User: The target is the bacterial endoribonuclease YbeY: MKVWLNQRQRGRRVSKKLVTSVLRRVFESENRDGEISILFLDDNGILKLNRKYRGIERPTDVLSFALNQGDFPDPQPEMWGDIVISVETAARQAVEAGDSFEDEITRLLVHGALHLLGYDHERSKKDAARMRRMEWKIISSMEKD
The starting antibody Fv is: VH: QVQLQESGAEVMKPGASVKISCKATGYIHFPYIMEWVKQRPGHGLEWIGEIIPAFEDTYYNEKFKGKATFTADTSSNTAYMQLSSLTSEDSAVYYCARILDEIFYWGQGTTLTVSS VL: DIELTQSPATLSVTPGDSVSLSCRASQSISDYLHWYQQKSHESPRLLIKYASTLESGIPSRFSGSGSGTDFTLSINSVETEDFGMYFCQQAYDLPLTFGGGTKLEIK

Backbone model:
Amino acid sequence: MKVWLNQRQRGRRVSKKLVTSVLRRVFESENRDGEISILFLDDNGILKLNRKYRGIERPTDVLSFALNQGDFPDPQPEMWGDIVISVETAARQAVEAGDSFEDEITRLLVHGALHLLGYDHERSKKDAARMRRMEWKIISSMEKD
Amino acid sequence: QVQLQESGAEVMKPGASVKISCKATGYIHFPYIMEWVKQRPGHGLEWIGEIIPAFEDTYYNEKFKGKATFTADTSSNTAYMQLSSLTSEDSAVYYCARILDEIFYWGQGTTLTVSS
Amino acid sequence: DIELTQSPATLSVTPGDSVSLSCRASQSISDYLHWYQQKSHESPRLLIKYASTLESGIPSRFSGSGSGTDFTLSINSVETEDFGMYFCQQAYDLPLTFGGGTKLEIK
């Protein structure tokens, strides 16, 4: 699993070791391999992307840009796509949930990676439930390690 | 790996504009970030700014606002820096660099000479 | 912005000498510091990443140490190919900044 990481937020850095370990766990659980890129931003940075690519005039916690989409996706593409995360939103969500910042980053990475793998939480209640179950399964597996 | 090839040396007159190119070859992915750095003898390395080519999102050092303008052509994987209203102070080597894990990976540099 | 102060500005040595180059940050940057070498008419080359990790292909006579605000690049038994400029770069916060450099020259 090749992970490309860039950070453009002010202040707090996110460990590349954390990012890599989380993404490896997600892709191993799905019996997949390949390359993925991660970009950390602040709220203003991710707002620009959310506006440009989703038409939504507000920050969000995570965006995914999947390269492996369509009716017949490649089961093992070389490059899966990109995950973009607001560290400012992640920090606020961690406080609200009573979790560590690293726990919230982990949750967002798992969520973004499952989107790159073809999971969809917006199409139906059934798809959303399936994605949440997989998120919980993967996160729980890392906590037992 | 990504390799960076800058345009060749330029000799310009004061008041002119110049456009320096930086072509990336090899594997390029969506959040690719291109940095621009100026180096003059006795002034070290000066960060000019950056562009994320996929978004055309730019950030400039205040010192270079109005002097430098970044653009990119994602179809050719080429980033550009235009320098305007050239003076002798603009004579320098200009580097493009990609940034990965907050480490600069440098092109070969473009020498600009502004003759007085 | 985080300022990086390198000292000395120039270091004159004979091949075979061992030397240390200093980089001091204006605030704590943990170990988010990189060292580059730049020879005459060349682009910078990464030597040390994250204060102390030697880049692949760099000779073992180079080493880095420090954390927080004070960092050192050491060259054990300088060779003639080592003369040139040395820069530190902080990777802790934006904008990313460089030290003023240390010129290593033959005595």
Where do they meet?

Model: The site spans the target's strands bearing Trp4, Asn6, Leu39 and Asp82, a loop with Arg8 and Arg13, and a helix with Lys48 and Tyr53. Numbering runs sequentially along each chain. Every structure and binding effect here is computed, not measured.

User: Would serine in place of heavy-chain His29 outcompete the starting design?

Model: Plausibly not; they look evenly matched. Histidine rests against the target's Trp4, Ser37 and Met79, while serine only grazes the surface, so those contacts seem dispensable.

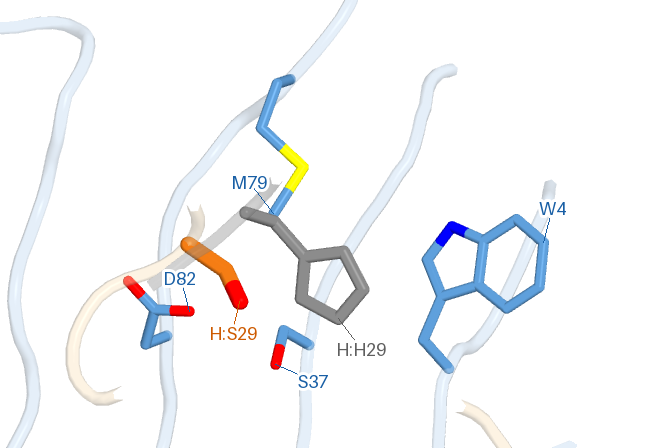
Heavy-chain His29 (gray) becomes serine (orange) near the target's Trp4, Ser37 and Met79 (blue). These views use one predicted model apiece and draw its polar contacts as dashes; the text counts only contacts that most of the models share.

User: Would glycine in place of heavy-chain Phe30 destabilise the complex?

Model: No, stability likely stays the same. The ring's contacts with the target's Tyr53 and Phe65 vanish, yet the cost is not apparent.

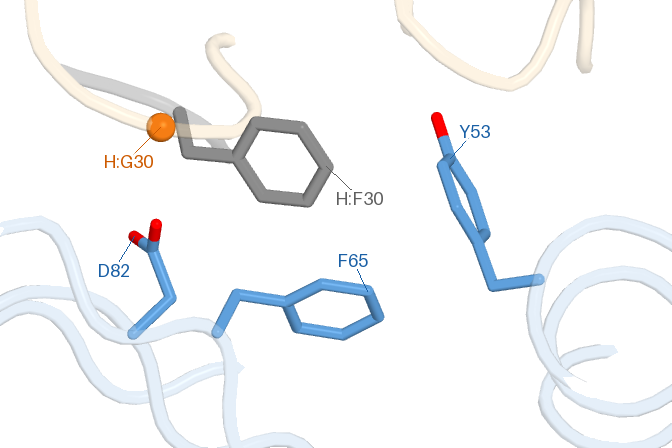
Glycine replaces heavy-chain Phe30 near the target's Tyr53 and Phe65.

User: What is expected from leucine in place of heavy-chain Ile33, with isoleucine and tryptophan in place of light-chain Leu94 and Pro95?

Model: Probably diminished binding. Ile33 and Leu94 both lie against the target's Arg8, but the mutant cannot be placed reliably, leaving the cause unclear.

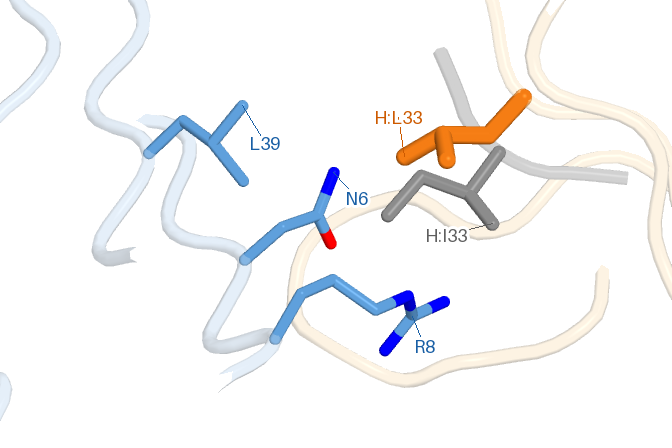
Leucine replaces heavy-chain Ile33 near the target's Asn6 and Arg8.

User: Do tryptophan and histidine in place of heavy-chain Tyr27 and Phe30 leave affinity intact?

Model: Yes, predicted affinity holds. Tryptophan keeps the contact with the target's Met79. Histidine stays against Tyr53 and Phe65 and adds hydrogen bonds to Tyr53 and Asp82, without evident gain.

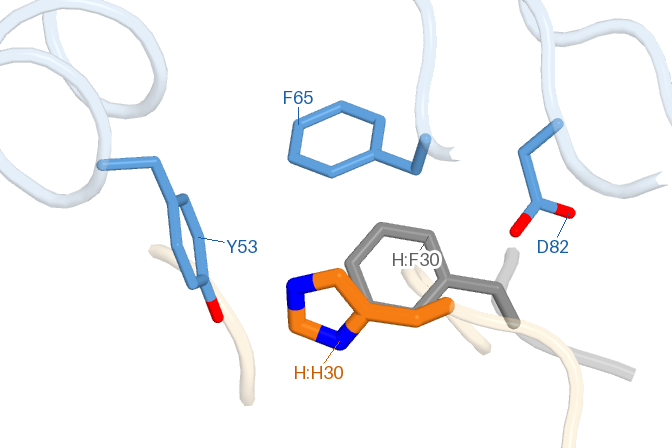
Histidine replaces heavy-chain Phe30 near the target's Tyr53, Phe65 and Asp82.

User: Would leucine and methionine in place of heavy-chain Ile99 and Glu102, with aspartate in place of light-chain Leu96, outcompete the start?

Model: Yes, plausibly, making this the best design so far, on which the next mutants build. Position 102 gives up its salt bridge to the target's Arg8, but Asp96 supplies one. Leu99 and Met102 lie against Asn6 and Arg8, and their backbones hydrogen-bond to Asn6. Closer packing with the charge still paired may explain the gain, though no mutation is isolated.

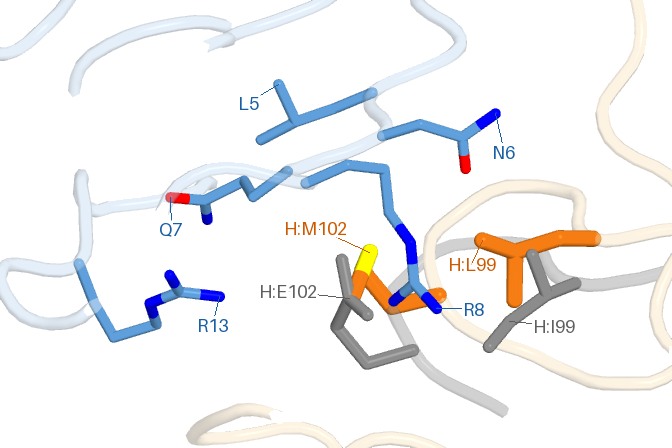
Leucine and methionine replace heavy-chain Ile99 and Glu102 near the target's Asn6, Gln7 and Arg8.

User: Would asparagine in place of heavy-chain Tyr27 destabilise the complex?

Model: No, stability is likely unchanged. Tyrosine here only brushes the target's Glu78, and asparagine its Glu35, so little seems at stake.

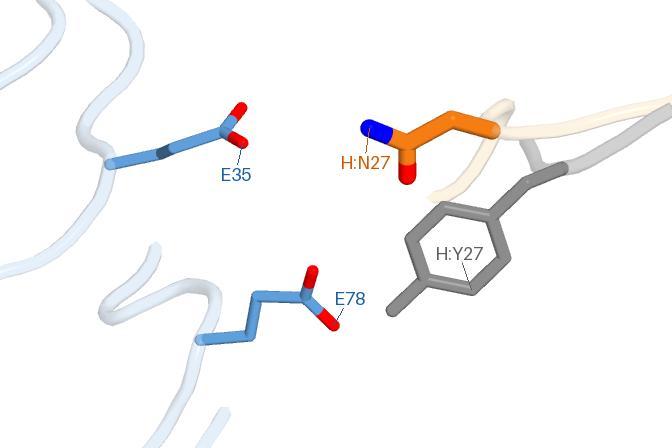
Asparagine replaces heavy-chain Tyr27 near the target's Glu35 and Glu78.

User: What is expected from asparagine and isoleucine in place of heavy-chain Asp57 and Asp101, with proline in place of light-chain Asp96?

Model: Probably greatly diminished binding, with no dependable binding arrangement. These aspartates pair with the target's Lys48, Lys16 and Arg8 respectively. Stripping those charges together may be too much for so basic a surface.

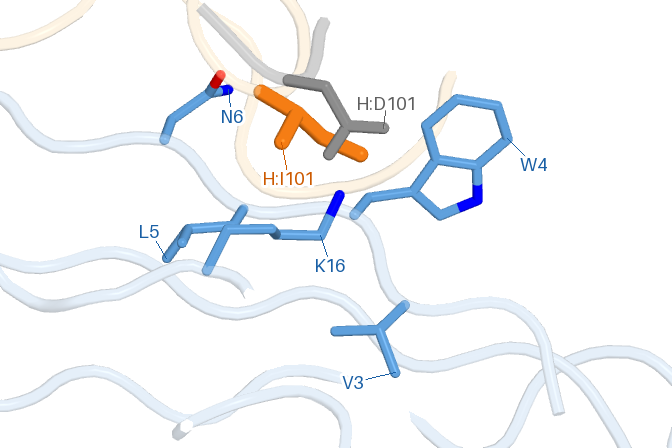
Isoleucine replaces heavy-chain Asp101, overlaid on the earlier pose near the target's Trp4, Leu5 and Lys16.

User: Do tyrosine in place of heavy-chain Asp57 and glutamate in place of light-chain Asp93 leave affinity intact?

Model: Predicted affinity actually increases, and both mutations carry forward. Tyrosine trades a salt bridge with the target's Lys48 for packing along Leu41, Gly45 and Lys48, while heavy-chain Glu56 gains a bridge to Lys52. Glu93 loses aspartate's hydrogen bond to the target's Gly11, so the helix side seems the likelier source.

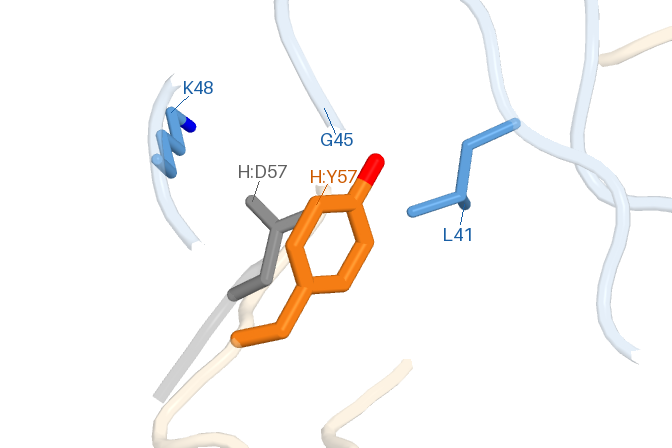
Tyrosine replaces heavy-chain Asp57 near the target's Leu41, Gly45 and Lys48.

User: Would asparagine and leucine in place of heavy-chain Tyr27 and Asp101, with tryptophan in place of light-chain Leu94, outcompete the best design so far?

Model: No, plausibly it would lose. The antibody sits differently, with Leu101 against the target's Ser37 and Leu39 and the salt bridges to Lys2 and Lys16 gone. Asn27 disengages, while Trp94 still meets Arg8. The lost charge is a suspect, but is not tested alone.

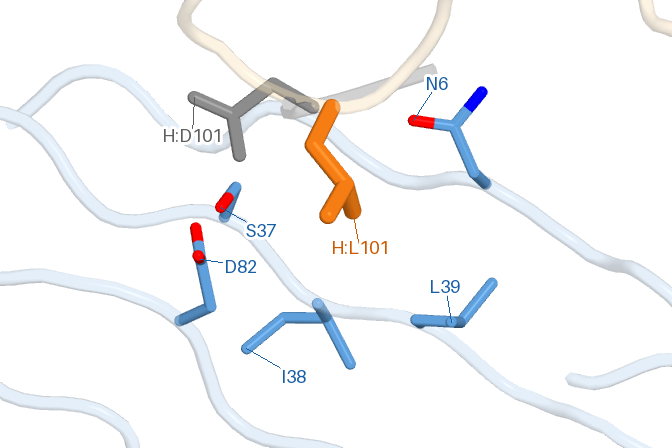
Leucine replaces heavy-chain Asp101 near the target's Asn6, Ser37 and Leu39, with the old binder overlaid on the new pose.

User: Would proline in place of heavy-chain Phe55 destabilise the complex?

Model: Yes, likely severely. Phenylalanine reaches a hydrophobic patch of the target's Leu39, Leu49, Phe65 and Val84, of which proline retains only Leu49. Heavy-chain Ala54 also loses its backbone hydrogen bond to Tyr53, suggesting that proline distorts the loop too.

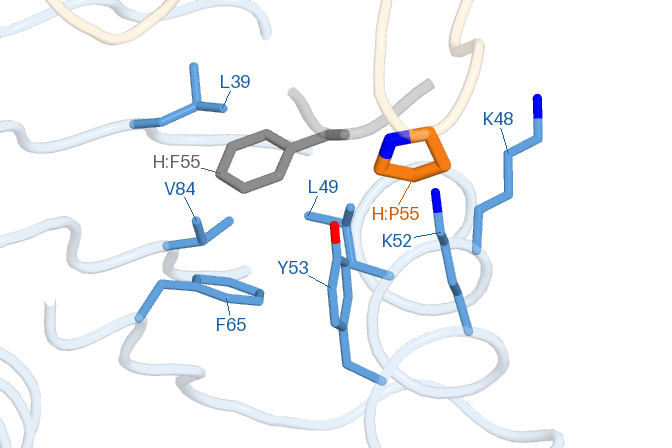
Proline replaces heavy-chain Phe55 near the target's Leu39, Leu49, Phe65 and Val84.

User: What is expected from glycine and glutamine in place of heavy-chain Asp101 and Met102?

Model: Probably much weaker binding. Glycine cannot reproduce aspartate's salt bridges or its hydrogen bond to the target's Leu5 backbone, and glutamine loses methionine's hold on Asn6 and Gln7. Either loss could matter.

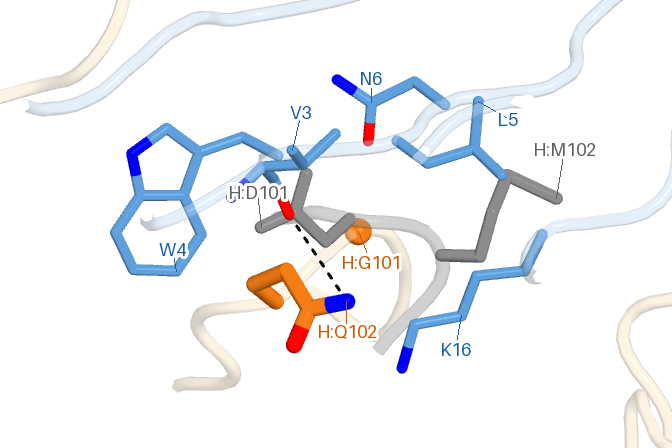
Glycine and glutamine replace heavy-chain Asp101 and Met102 near the target's Leu5, Asn6 and Lys16, with the old binder overlaid on the new pose.

User: Does arginine in place of heavy-chain Leu99 leave affinity intact?

Model: No, predicted affinity drops sharply. Where leucine nestles against the target's Asn6 and Arg8, arginine brings a like charge, probably repelling Arg8. Heavy-chain Glu35 loses its bridge to Arg8, and neighbouring backbone bonds to Asn6 break.

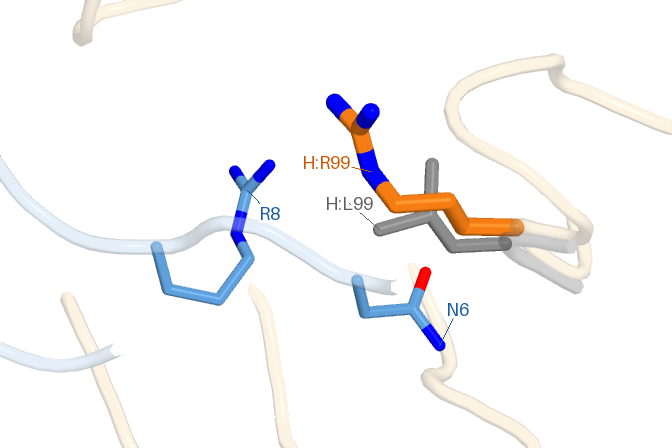
Arginine replaces heavy-chain Leu99 near the target's Asn6 and Arg8.

User: Would serine and aspartate in place of heavy-chain His29 and Tyr57 outcompete the best design so far?

Model: No, it would plausibly fall behind. Aspartate regains the bridge to the target's Lys48 but forfeits the helix packing, and heavy-chain Phe55 leaves Phe65 and Val84. Ser29 again makes only faint contact and looks neutral alone in the starting design, which points toward position 57.

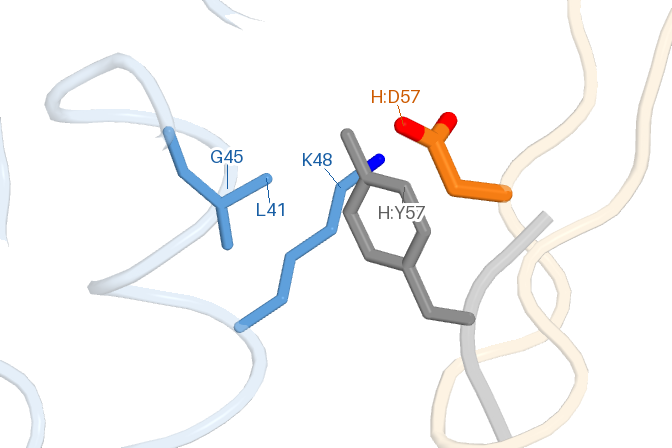
Aspartate replaces heavy-chain Tyr57 near the target's Leu41, Gly45 and Lys48.

User: Would asparagine and phenylalanine in place of heavy-chain Leu99 and Leu100 destabilise the complex?

Model: Yes, that is likely. Phenylalanine preserves the contact with the target's Trp4, but polar asparagine hardly reaches Asn6 and Arg8, making lost leucine packing the likelier cause.

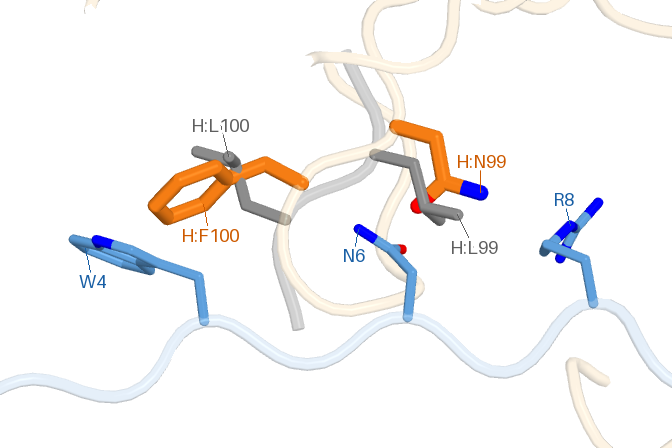
Asparagine and phenylalanine replace heavy-chain Leu99 and Leu100 near the target's Trp4, Asn6 and Arg8.

User: What is expected from lysine and histidine in place of heavy-chain Tyr27 and Leu99, with glycine in place of light-chain Glu93?

Model: Probably weaker binding. Lys27 loses a hydrogen bond to the target's Glu35, and Gly93 gives up only fleeting contacts. His99 merely skims Asn6 and Arg8, again suggesting that leucine fits better, though the mutations come together.

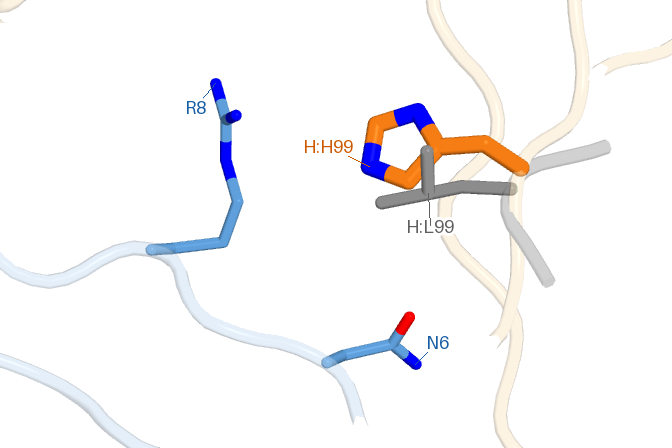
Histidine replaces heavy-chain Leu99 near the target's Asn6 and Arg8.

User: Does threonine in place of heavy-chain Pro31 leave affinity intact?

Model: Predicted affinity actually rises greatly, making this the best design so far. Proline simply rests against the target's Asp82. Threonine offers a hydroxyl and a backbone NH, both absent from proline, hydrogen-bonds to Asp82 through side chain and backbone, and also contacts Leu39. Satisfying that carboxylate probably drives the gain.

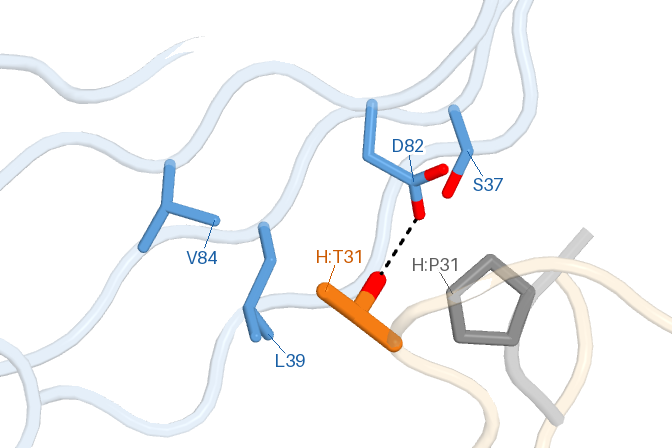
Threonine replaces heavy-chain Pro31 near the target's Leu39 and Asp82.

User: Would asparagine in place of heavy-chain Tyr57 outcompete that design?

Model: Plausibly not; they look level, so tyrosine stays. A hydrogen bond to the target's Lys48 replaces the helix packing, suggesting that the ring is not essential.

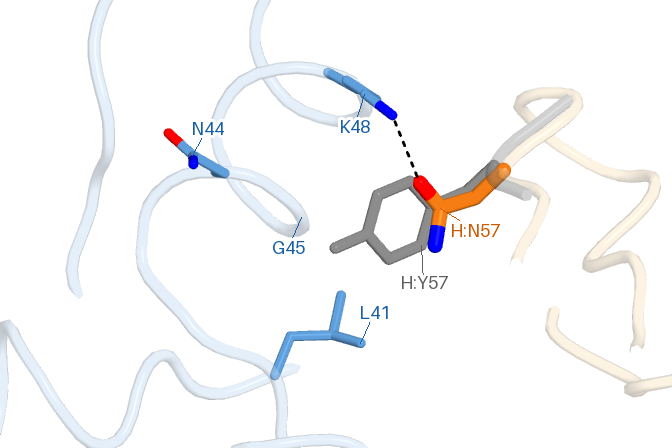
Asparagine replaces heavy-chain Tyr57 near the target's Leu41, Gly45 and Lys48.

User: Which design is best overall?

Model: The one carrying heavy-chain Thr31, Tyr57, Leu99 and Met102 with light-chain Glu93 and Asp96. It is predicted to bind far better than the start, with a confidently modelled interface.

Its sequence is: VH: QVQLQESGAEVMKPGASVKISCKATGYIHFTYIMEWVKQRPGHGLEWIGEIIPAFEYTYYNEKFKGKATFTADTSSNTAYMQLSSLTSEDSAVYYCARLLDMIFYWGQGTTLTVSS VL: DIELTQSPATLSVTPGDSVSLSCRASQSISDYLHWYQQKSHESPRLLIKYASTLESGIPSRFSGSGSGTDFTLSINSVETEDFGMYFCQQAYELPDTFGGGTKLEIK

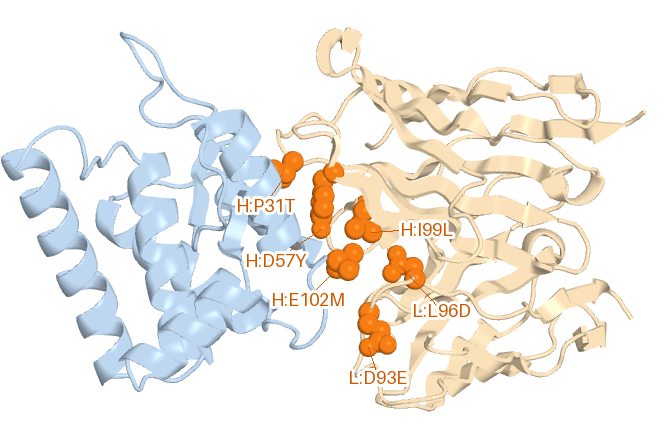
The final complex shows the target in pale blue, the binder in pale orange and the mutated side chains as orange spheres.

User: What does this target want from a binder?

Model: The predictions favor surrounding the target's Arg8 with acids, at heavy-chain 35 and 50 and light-chain 96, and with nonpolar side chains, at heavy-chain 99 and 102. They favor heavy-chain Asp101 facing Lys16, though it is never changed alone. On the heavy chain they also favor a small hydrogen-bond donor at 31 for Asp82, a large hydrophobic group at 55 near Leu49, and uncharged tyrosine or asparagine at 57 beside Lys48. Heavy-chain 27, 29 and 30 appear tolerant. They argue against positive charge at heavy-chain 99, proline at 31 or 55 and, less certainly, polar residues at 99 or stripping away the acids that face the target's Arg8 and Lys16.